The target is a uridylate-specific endoribonuclease, or possibly one domain of it, from the coral family Pocilloporidae.

Target sequence: MRADIEVFVYFLLTFPFFASSVDLGPACQNMWKNAGNNLIVPTELTVDAVANANPLFTVVSGKGAVKVRSAVFQRFRDLMVDYQAAYPAPTQQHIDDFITAVTQPSGPMEAAFDYLKQQGSLPPSVTTLQQFKGVLNDLWFQNSNGFKHVFVGDLNANANTFTGFHNWYQFLLEQERNPTQTTNIAFSHLRPFVDKRLPYLLRGLTFRWRGANKAPQGSTSSMFVGTSPAFDLAMFTTCVLSGRAAGGGTIDCVCKVKGLGLGESTVEFTTVEDPLNKKVITAHPRNVK

Starting minibinder: MEIRELEGTPRFQRFARDLAAARAEAERQGLGEVSREGWRELERPYTPLEARRFVALAALLDH

The predicted pose of the binder on its target:
């Protein structure tokens, strides 16, 4: 607060809690508690933030390996295979199977659904988790590149650039497609910051993907680390839909998570929805403190 | 119209330049982000829906 009285009044009128921030209350804790397939750093997933030809992410044998073989991760991989085709158009069968896996009862998406229903953030016709699957399909997949942008990445071959790509497991899968070299995916060892509060966060990540640089020049990426696709999708979906009551569009969400003896974290993340068609544009973590 | 189709339009290209200028000014002032007044000036030439779609498109291209 470097301001005199006039600047203070101006900042009070624009203070973020009136304009852009949404507090998700207990939702993030409930999604975290229900996420049975999040990998624990470092015992189930190691993160090597020093890029020296070693992979950034490595799944540890044992519980970590079991978790990535679970239905949610497998259905995510099925979608990633579709996105490797000449045109990234996942089949409706694979979309439906993925949505079924992420909406398993007692999972993070049911926690999201329960919260959204309690808050009145769902259409009145959506009263069951089964009906909520249609909301997910419409928001992320139908006439929408939101899932592709956030979870897969948007490669622009003409500009030799990419955008999106906010998922740690997609990063790992790209590492595995060509494990002996950096041409498929390579990160800069100068930038990443790994926050070890829950959920673990990697931010400030600079990397090349299939020879492309992230646009715009000098931009960085962020990812929750070790989280299942169901957890990430649930977090982002809760933020988008809760944010509609706050005007929609760009929403900065905040919430708290506690567990694993690491104390309580404040989680900050952003979602962007097209205000015209109500589809996800982008979503990414910002901070865990 | 699909939001990506707006990228090639003269109105969005002007918005993108104005946003870049607003961000540069905020950085020069040590603010870390565009101020409320900066957003008001940036949005002034546009309708509310248009401005919000342009902000969303800028976010798509930045993230």
């Amino acid at each position: 607060m470097r301001a005199d009285i006039e600047v203070f009044v101006y900042f009070l009128l624009t203070f973020p809690f009136f304009a852009s921030s949404v507090d998700l209350g207990p939702a993030c804790q409930n999604m975290w508690k229900n996420a049975g397939n999040n990998l624990i750093v470092p015992t189930e997933l190691t993160v090597d933030a020093v890029a020296n030809a070693n992979p950034l992410f490595t799944v540890v044998s044992g519980k970590g390996a079991v978790k990535v073989r679970s239905a949610v991760f497998q259905r995510f991989r099925d979608l990633m295979v579709d996105y490797q085709a000449a045109y990234p158009a996942p089949t409706q069968q694979h979309i439906d199977d993925f949505i079924t896996a992420v909406t398993q009862p007692s999972g993070p998406m049911e926690a999201a659904f329960d919260y959204l229903k309690q808050q009145g953030s769902l259409p009145p016709s959506v009263t069951t988790l089964q009906q909520f699957k249609g909301v997910l399909n419409d928001l992320w997949f139908q006439n929408s590149n939101g899932f592709k942008h956030v979870f897969v990445g948007d490669l622009n071959a003409n500009a030799n650039t990419f955008t999106g790509f906010h998922n740690w497991y997609q990063f790992l899968l790209e590492q595995e497609r060509n494990p002996t070299q950096t041409t498929n995916i390579a990160f800069s060892h100068l930038r990443p910051f790994v926050d070890k509060r829950l959920p673990y966060l990697l931010r400030g990540l600079t990397f090349r993907w299939r020879g492309a640089n992230k646009a715009p020049q000098g931009s960085t990426s962020s990812m929750f680390v070790g989280t299942s696709p169901a957890f990430d999708l649930a977090m982002f979906t809760t933020c988008v839909l809760s944010g509609r009551a706050a005007g929609g569009g760009t929403i900065d969400c905040v919430c708290k998570v506690k567990g694993l003896g690491l104390g309580e974290s404040t989680v900050e993340f952003t979602t962007v929805e097209d205000p015209l068609n109500k589809k996800v544009i982008t979503a990414h973590p910002r901070n865990v403190k | 119209m699909e939001i990506r189709e707006l990228e090639g339009t003269p109105r969005f290209q002007r918005f993108a330049r104005d946003l870049a200028a607003a961000r540069a000014e905020a950085e020069r002032q040590g603010l870390g982000e565009v101020s409320r007044e900066g957003w008001r000036e940036l949005e002034r030439p546009y309708t509310p829906l248009e401005a919000r779609r342009f902000v969303a498109l800028a976010a798509l291209l930045d993230h």

The starting design sits against the target's H149, D154, G164, H166 and residues between V272 and H284, mainly using its fourth helix and C-terminus. All structures and binding effects here are computed, not measured.

Each variant is built on the current lead, initially the starting design, and its substitutions carry forward only if it takes over. Substituted positions are the binder's; the residues they touch are the target's.

## Variant 1

Is binding preserved, improved or reduced following R to H at position 36, E to V at 37, R to F at 52 and H to Q at 63? R36 and E37 lack steady contacts, and R52 grazes P275. H63 rests on H284, its backbone hydrogen-bonding to H149, G164 and H166.

Prediction: Greatly reduced. No reliable pose emerges. Losing the ring against H284 may contribute.

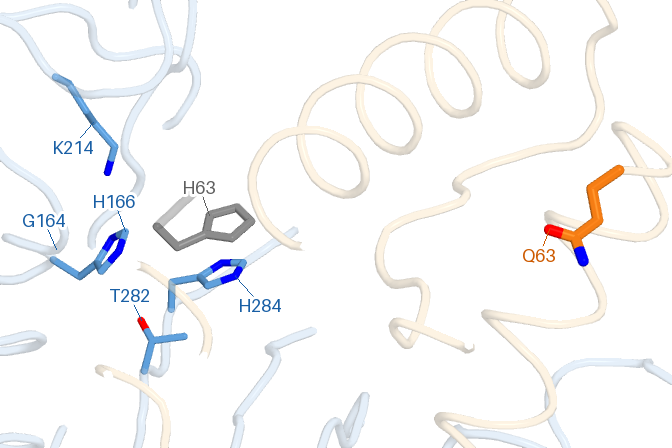
H to Q at 63, overlaid on the lead's pose near target G164, H166 and H284, with the old side chain gray, the new orange and the target blue. Each close-up shows one of several predicted models, with close polar atoms joined by dashes; the text goes by what most predictions agree on, which may be fewer bonds.

## Variant 2

Do E to Y at position 37, A to L at 59 and H to Q at 63 weaken or strengthen the association? E37 has no regular partner, A59 touches V272, and H63 meets H284.

Prediction: They weaken it sharply, leaving the pose uncertain. Glutamine at 63 is again a suspect, though never tested alone.

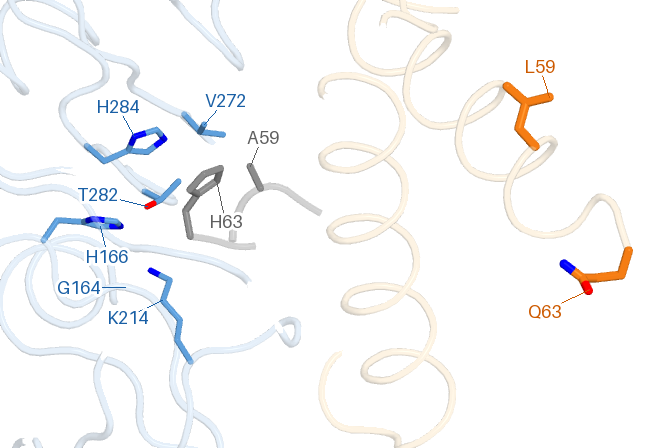
H to Q at 63 and A to L at 59, overlaid on the lead's pose near target V272 and H284.

## Variant 3

Might A to R at position 59 and L to F at 61 make a weaker binder? A59 sits against V272, while L61 skims T163, A215 and P216.

Prediction: Not weaker, just about equivalent, so the lead stays. R59 keeps V272 and hydrogen-bonds to T250; F61 remains peripheral. Position 59 evidently has room for a long, flexible side chain.

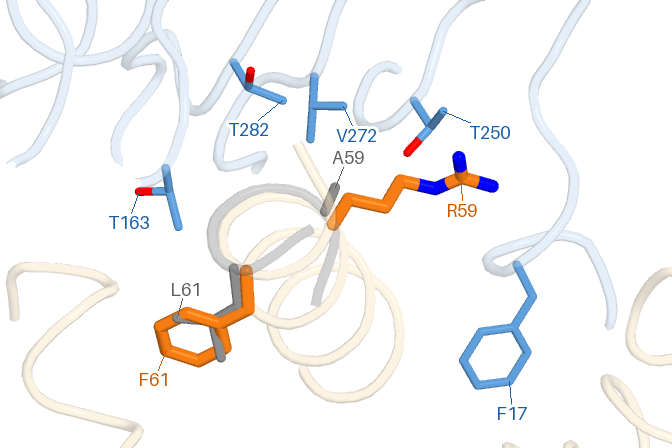
A to R at 59 and L to F at 61, with target T163, T250 and V272.

## Variant 4

Do E to K at position 37 and L to F at 60 give better affinity? E37 makes no lasting contact; L60 nestles against H149 and I281.

Prediction: No, far poorer affinity, without a dependable pose. A rigid ring may fit badly in leucine's place, though the charge reversal could also matter.

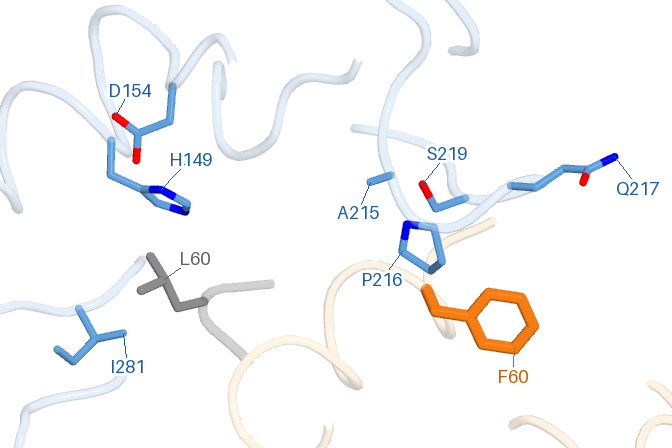
L to F at 60, overlaid on the lead's pose near target H149 and I281.

## Variant 5

What happens with R to Q at position 36, A to I at 56, L to Y at 60 and D to E at 62? R36 has no steady partner, A56 brushes V272, E273 and I281, L60 contacts H149 and I281, and D62 grazes the K214 region.

Prediction: Binding probably deteriorates, and the placement is doubtful. Added bulk at 56 and 60 could crowd I281.

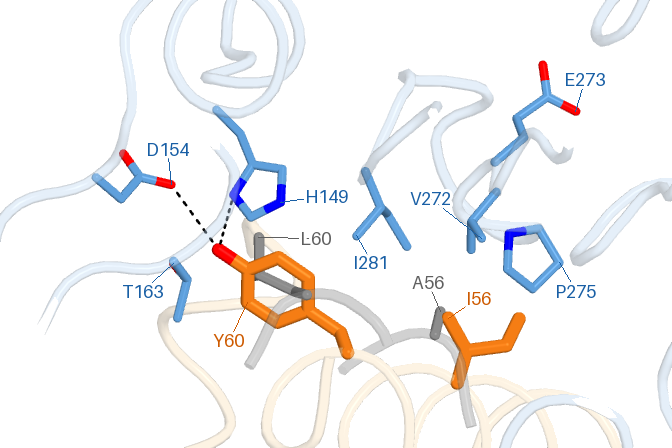
L to Y at 60 and A to I at 56, with target H149, V272 and I281.

## Variant 6

Is binding preserved, improved or reduced after Q to I at position 29, R to H at 52 and L to A at 61? Q29 lacks steady contacts; R52 only skims P275, and L61 the area around T163.

Prediction: Severely reduced, with no convincing pose. Such faint original contacts do not explain the loss.

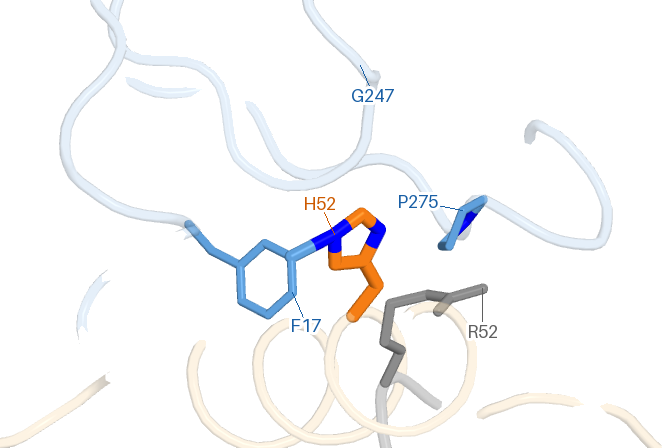
R to H at 52, with target G247 and P275.

## Variant 7

Do R to K at position 52, A to Q at 56, L to V at 60 and D to K at 62 weaken or strengthen the association? L60 lies against H149 and I281; the others touch only lightly.

Prediction: They weaken it greatly, and no clear pose forms. Smaller and larger replacements for L60 have both accompanied losses, suggesting that shape matters there.

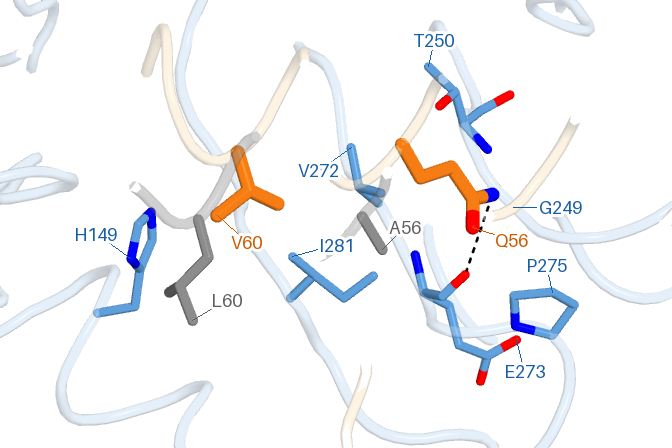
L to V at 60 and A to Q at 56, with target H149, V272 and I281.

## Variant 8

Would R to N at position 4, L to Y at 49 and A to Q at 56 make a weaker binder? R4 forms a salt bridge with D154, L49 leans on P275, and A56 brushes V272.

Prediction: Yes, much weaker, with an unresolved pose. Neutral asparagine cannot keep the salt bridge, which is one plausible cause.

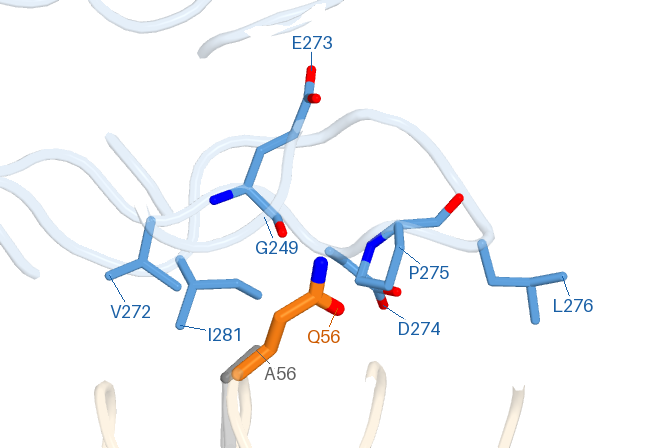
A to Q at 56, overlaid on the lead's pose near target V272, E273 and I281.

## Variant 9

Do A to V at position 20, P to D at 48 and A to L at 58 give better affinity? None currently has a steady target contact.

Prediction: Yes, better affinity, and this becomes the lead. The pose shifts: L58 meets F8 and L12, and binder R23 and V34 reach F15. V20 and D48 remain without partners. Covering the target's greasy N-terminal helix plausibly helps.

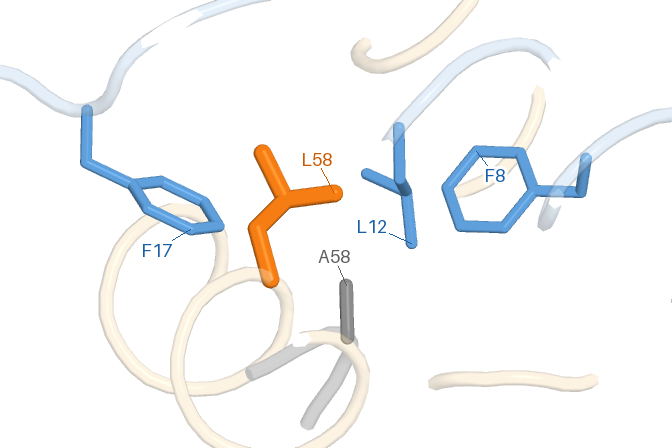
A to L at 58, with target F8, L12 and F17.

## Variant 10

What happens with R to L at position 23, V to M at 34 and A to V at 56? R23 and V34 rest on F15; A56 skims V272 and its neighbors.

Prediction: Binding probably deteriorates badly, with no trustworthy pose. The F15 contacts may be disturbed, or position 56 may lack room.

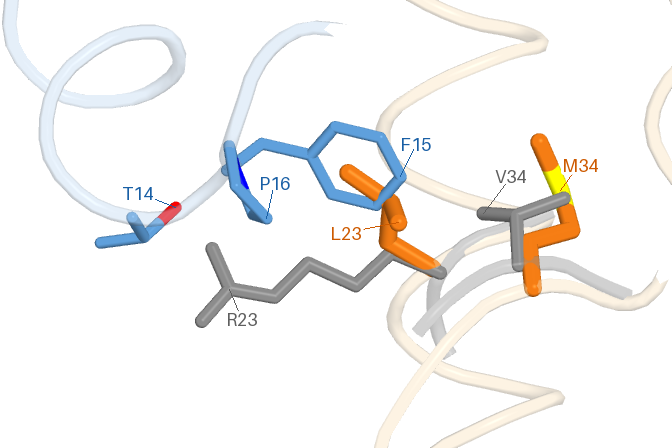
R to L at 23 and V to M at 34, overlaid on the lead's pose near target T14 and F15.

## Variant 11

Is binding preserved, improved or reduced following A to R at position 24 and R to K at 52? A24 has no regular partner; R52 touches P275 and hydrogen-bonds to the G247 backbone.

Prediction: Improved, and both carry forward. K52 keeps the hydrogen bond but leaves P275, while R24 grazes F8. Binder H63 gains a backbone hydrogen bond to T282, but V34 loses F15 and L58 loses F8. These trades do not clearly explain the gain.

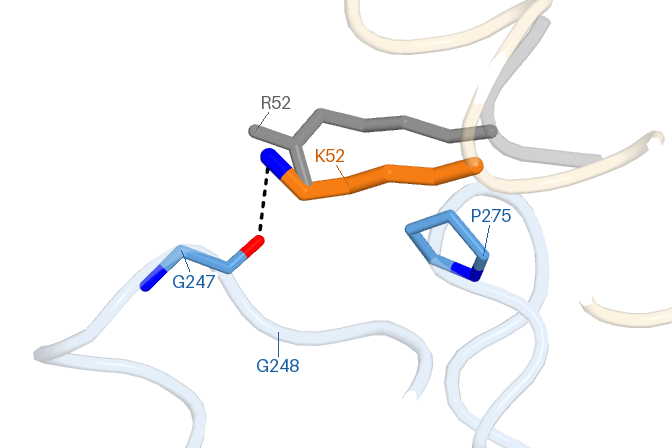
R to K at 52, with target G247, G248 and P275.

## Variant 12

Do W to I at position 39, D to Y at 62 and H to Y at 63 weaken or strengthen the association? W39 touches F18. D62 contacts L13, with a backbone hydrogen bond to K214. H63 rests on H284 amid backbone hydrogen bonds.

Prediction: They strengthen it, giving a new lead in a shifted pose. I39 touches F17 and F18, Y62 meets A3, F8, F11 and P216, and Y63 adds F11, L12 and F15 while keeping H284. Aromatic packing likely outweighs the hydrogen bonds lost.

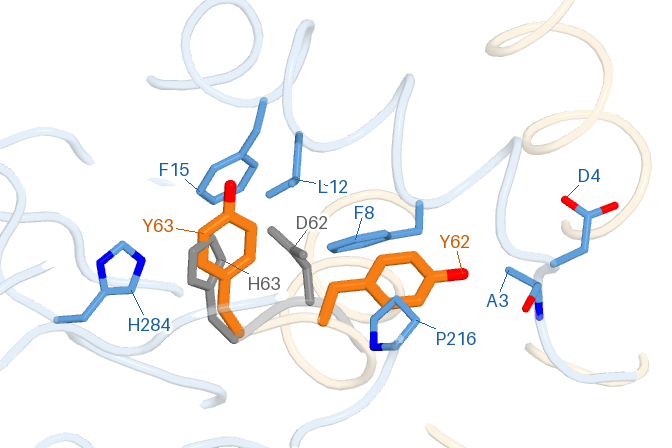
H to Y at 63 and D to Y at 62, with target F8, L12, F15, P216 and H284.

## Variant 13

Might A to V at position 16, E to D at 33, V to I at 34 and L to E at 61 make a weaker binder? A16 contacts V7 and E33 contacts F17; V34 grazes T14 and F17, and L61 skims R2.

Prediction: Not weaker; stronger, in fact, and all four are kept. V16 and D33 retain their partners, I34 settles onto F17, and E61 forms a salt bridge with R2. Charge pairing and snugger packing may both help.

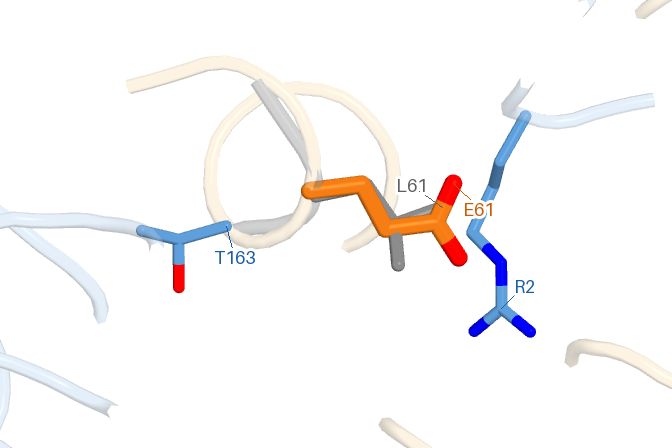
L to E at 61, with target R2 and T163.

## Variant 14

Do I to Y at position 34 and I to T at 39 give better affinity? Both isoleucines lie against F17.

Prediction: No, far poorer affinity. Both replacements keep F17, with Y34 adding T14 and T39 adding F18. However, binder R23 loses its packing on L13 and E27 loses Y10, suggesting that the second helix is displaced.

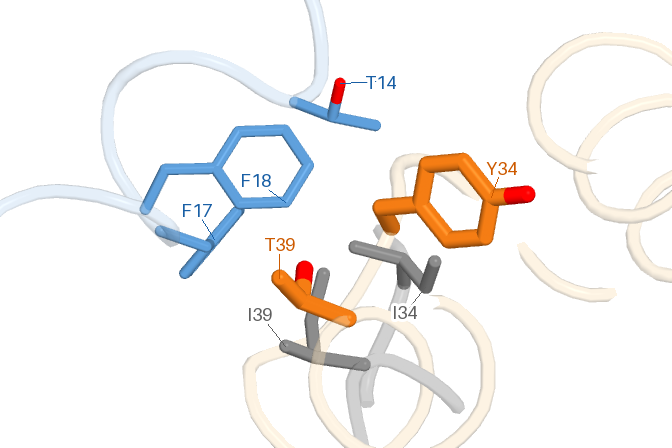
I to T at 39 and I to Y at 34, with target T14, F17 and F18.

## Variant 15

What happens with E to W at position 27, K to H at 52 and L to F at 58? E27 hydrogen-bonds to Y10, K52 to the G247 backbone, and L58 touches F11.

Prediction: Binding probably deteriorates steeply, with no credible pose. Rings may be unable to reproduce the hydrogen bonds of these flexible side chains.

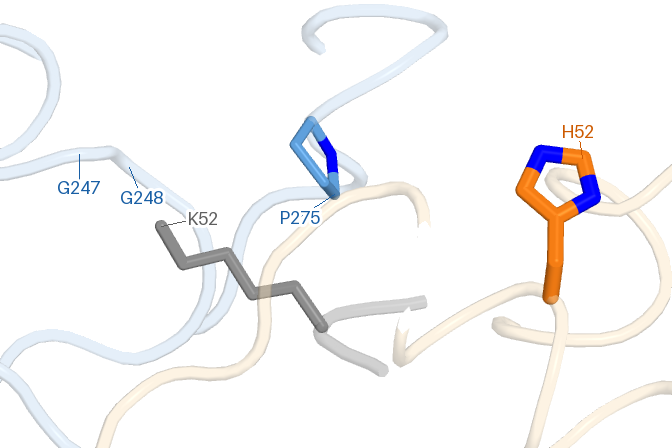
K to H at 52, overlaid on the lead's pose near target G247 and P275.

## Variant 16

Is binding preserved, improved or reduced following Q to F at position 13, L to M at 19, K to Y at 52 and Y to T at 62? Q13 lacks steady contacts, L19 touches Y10 and F11, K52 bonds to G247, and Y62 spans R2, V7, F8, F11 and P216.

Prediction: Greatly reduced, and the pose is uncertain. Threonine is probably too small to cover tyrosine's patch.

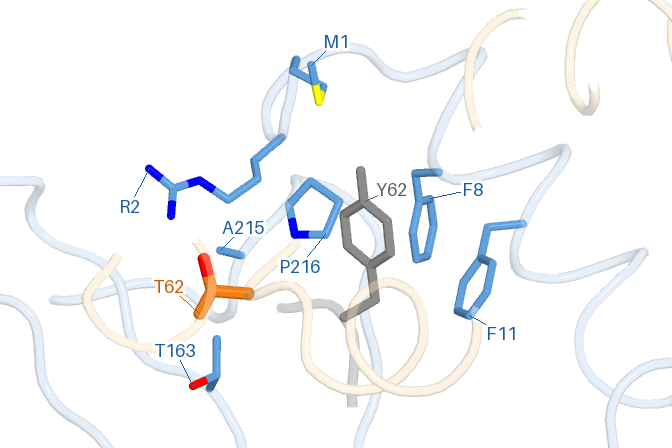
Y to T at 62, overlaid on the lead's pose near target R2, F8, F11 and P216.

## What the target wants

The best design is variant 13, which combines the substitutions of variants 9, 11, 12 and 13. It has a confidently modelled interface and far better predicted binding than the start.

Final sequence: MEIRELEGTPRFQRFVRDLVAARREAERQGLGDISREGIRELERPYTDLEAKRFVALLALEYY

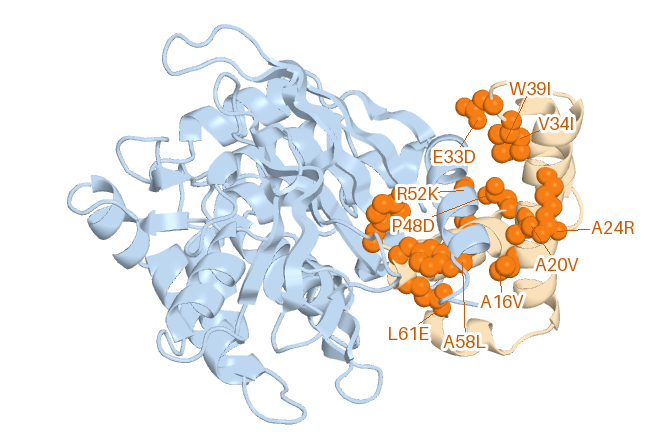
The final complex, target pale blue and binder pale orange, with side chains that differ from the start as orange spheres.

Since substitutions always came in groups, individual preferences are inferences. The predictions favor covering the target's hydrophobic N-terminal stretch, V7 to F18, with tyrosines at binder positions 62 and 63 and aliphatic side chains at 16, 19, 20, 34, 39, 55 and 58. They also favor keeping binder L60 against target H149 and I281, and binder L49 against target P275.

Around that core, the favored design pairs binder R4, R24, R53 and E61 with target D154, E6, D274 and R2, respectively. Binder E27 hydrogen-bonds to target Y10, and binder K52 to the target's G247 backbone.

The predictions argue against rings at binder position 52, anything larger than alanine at 56, replacing L60, threonine at 62, glutamine at 63, and tyrosine at 34 combined with threonine at 39.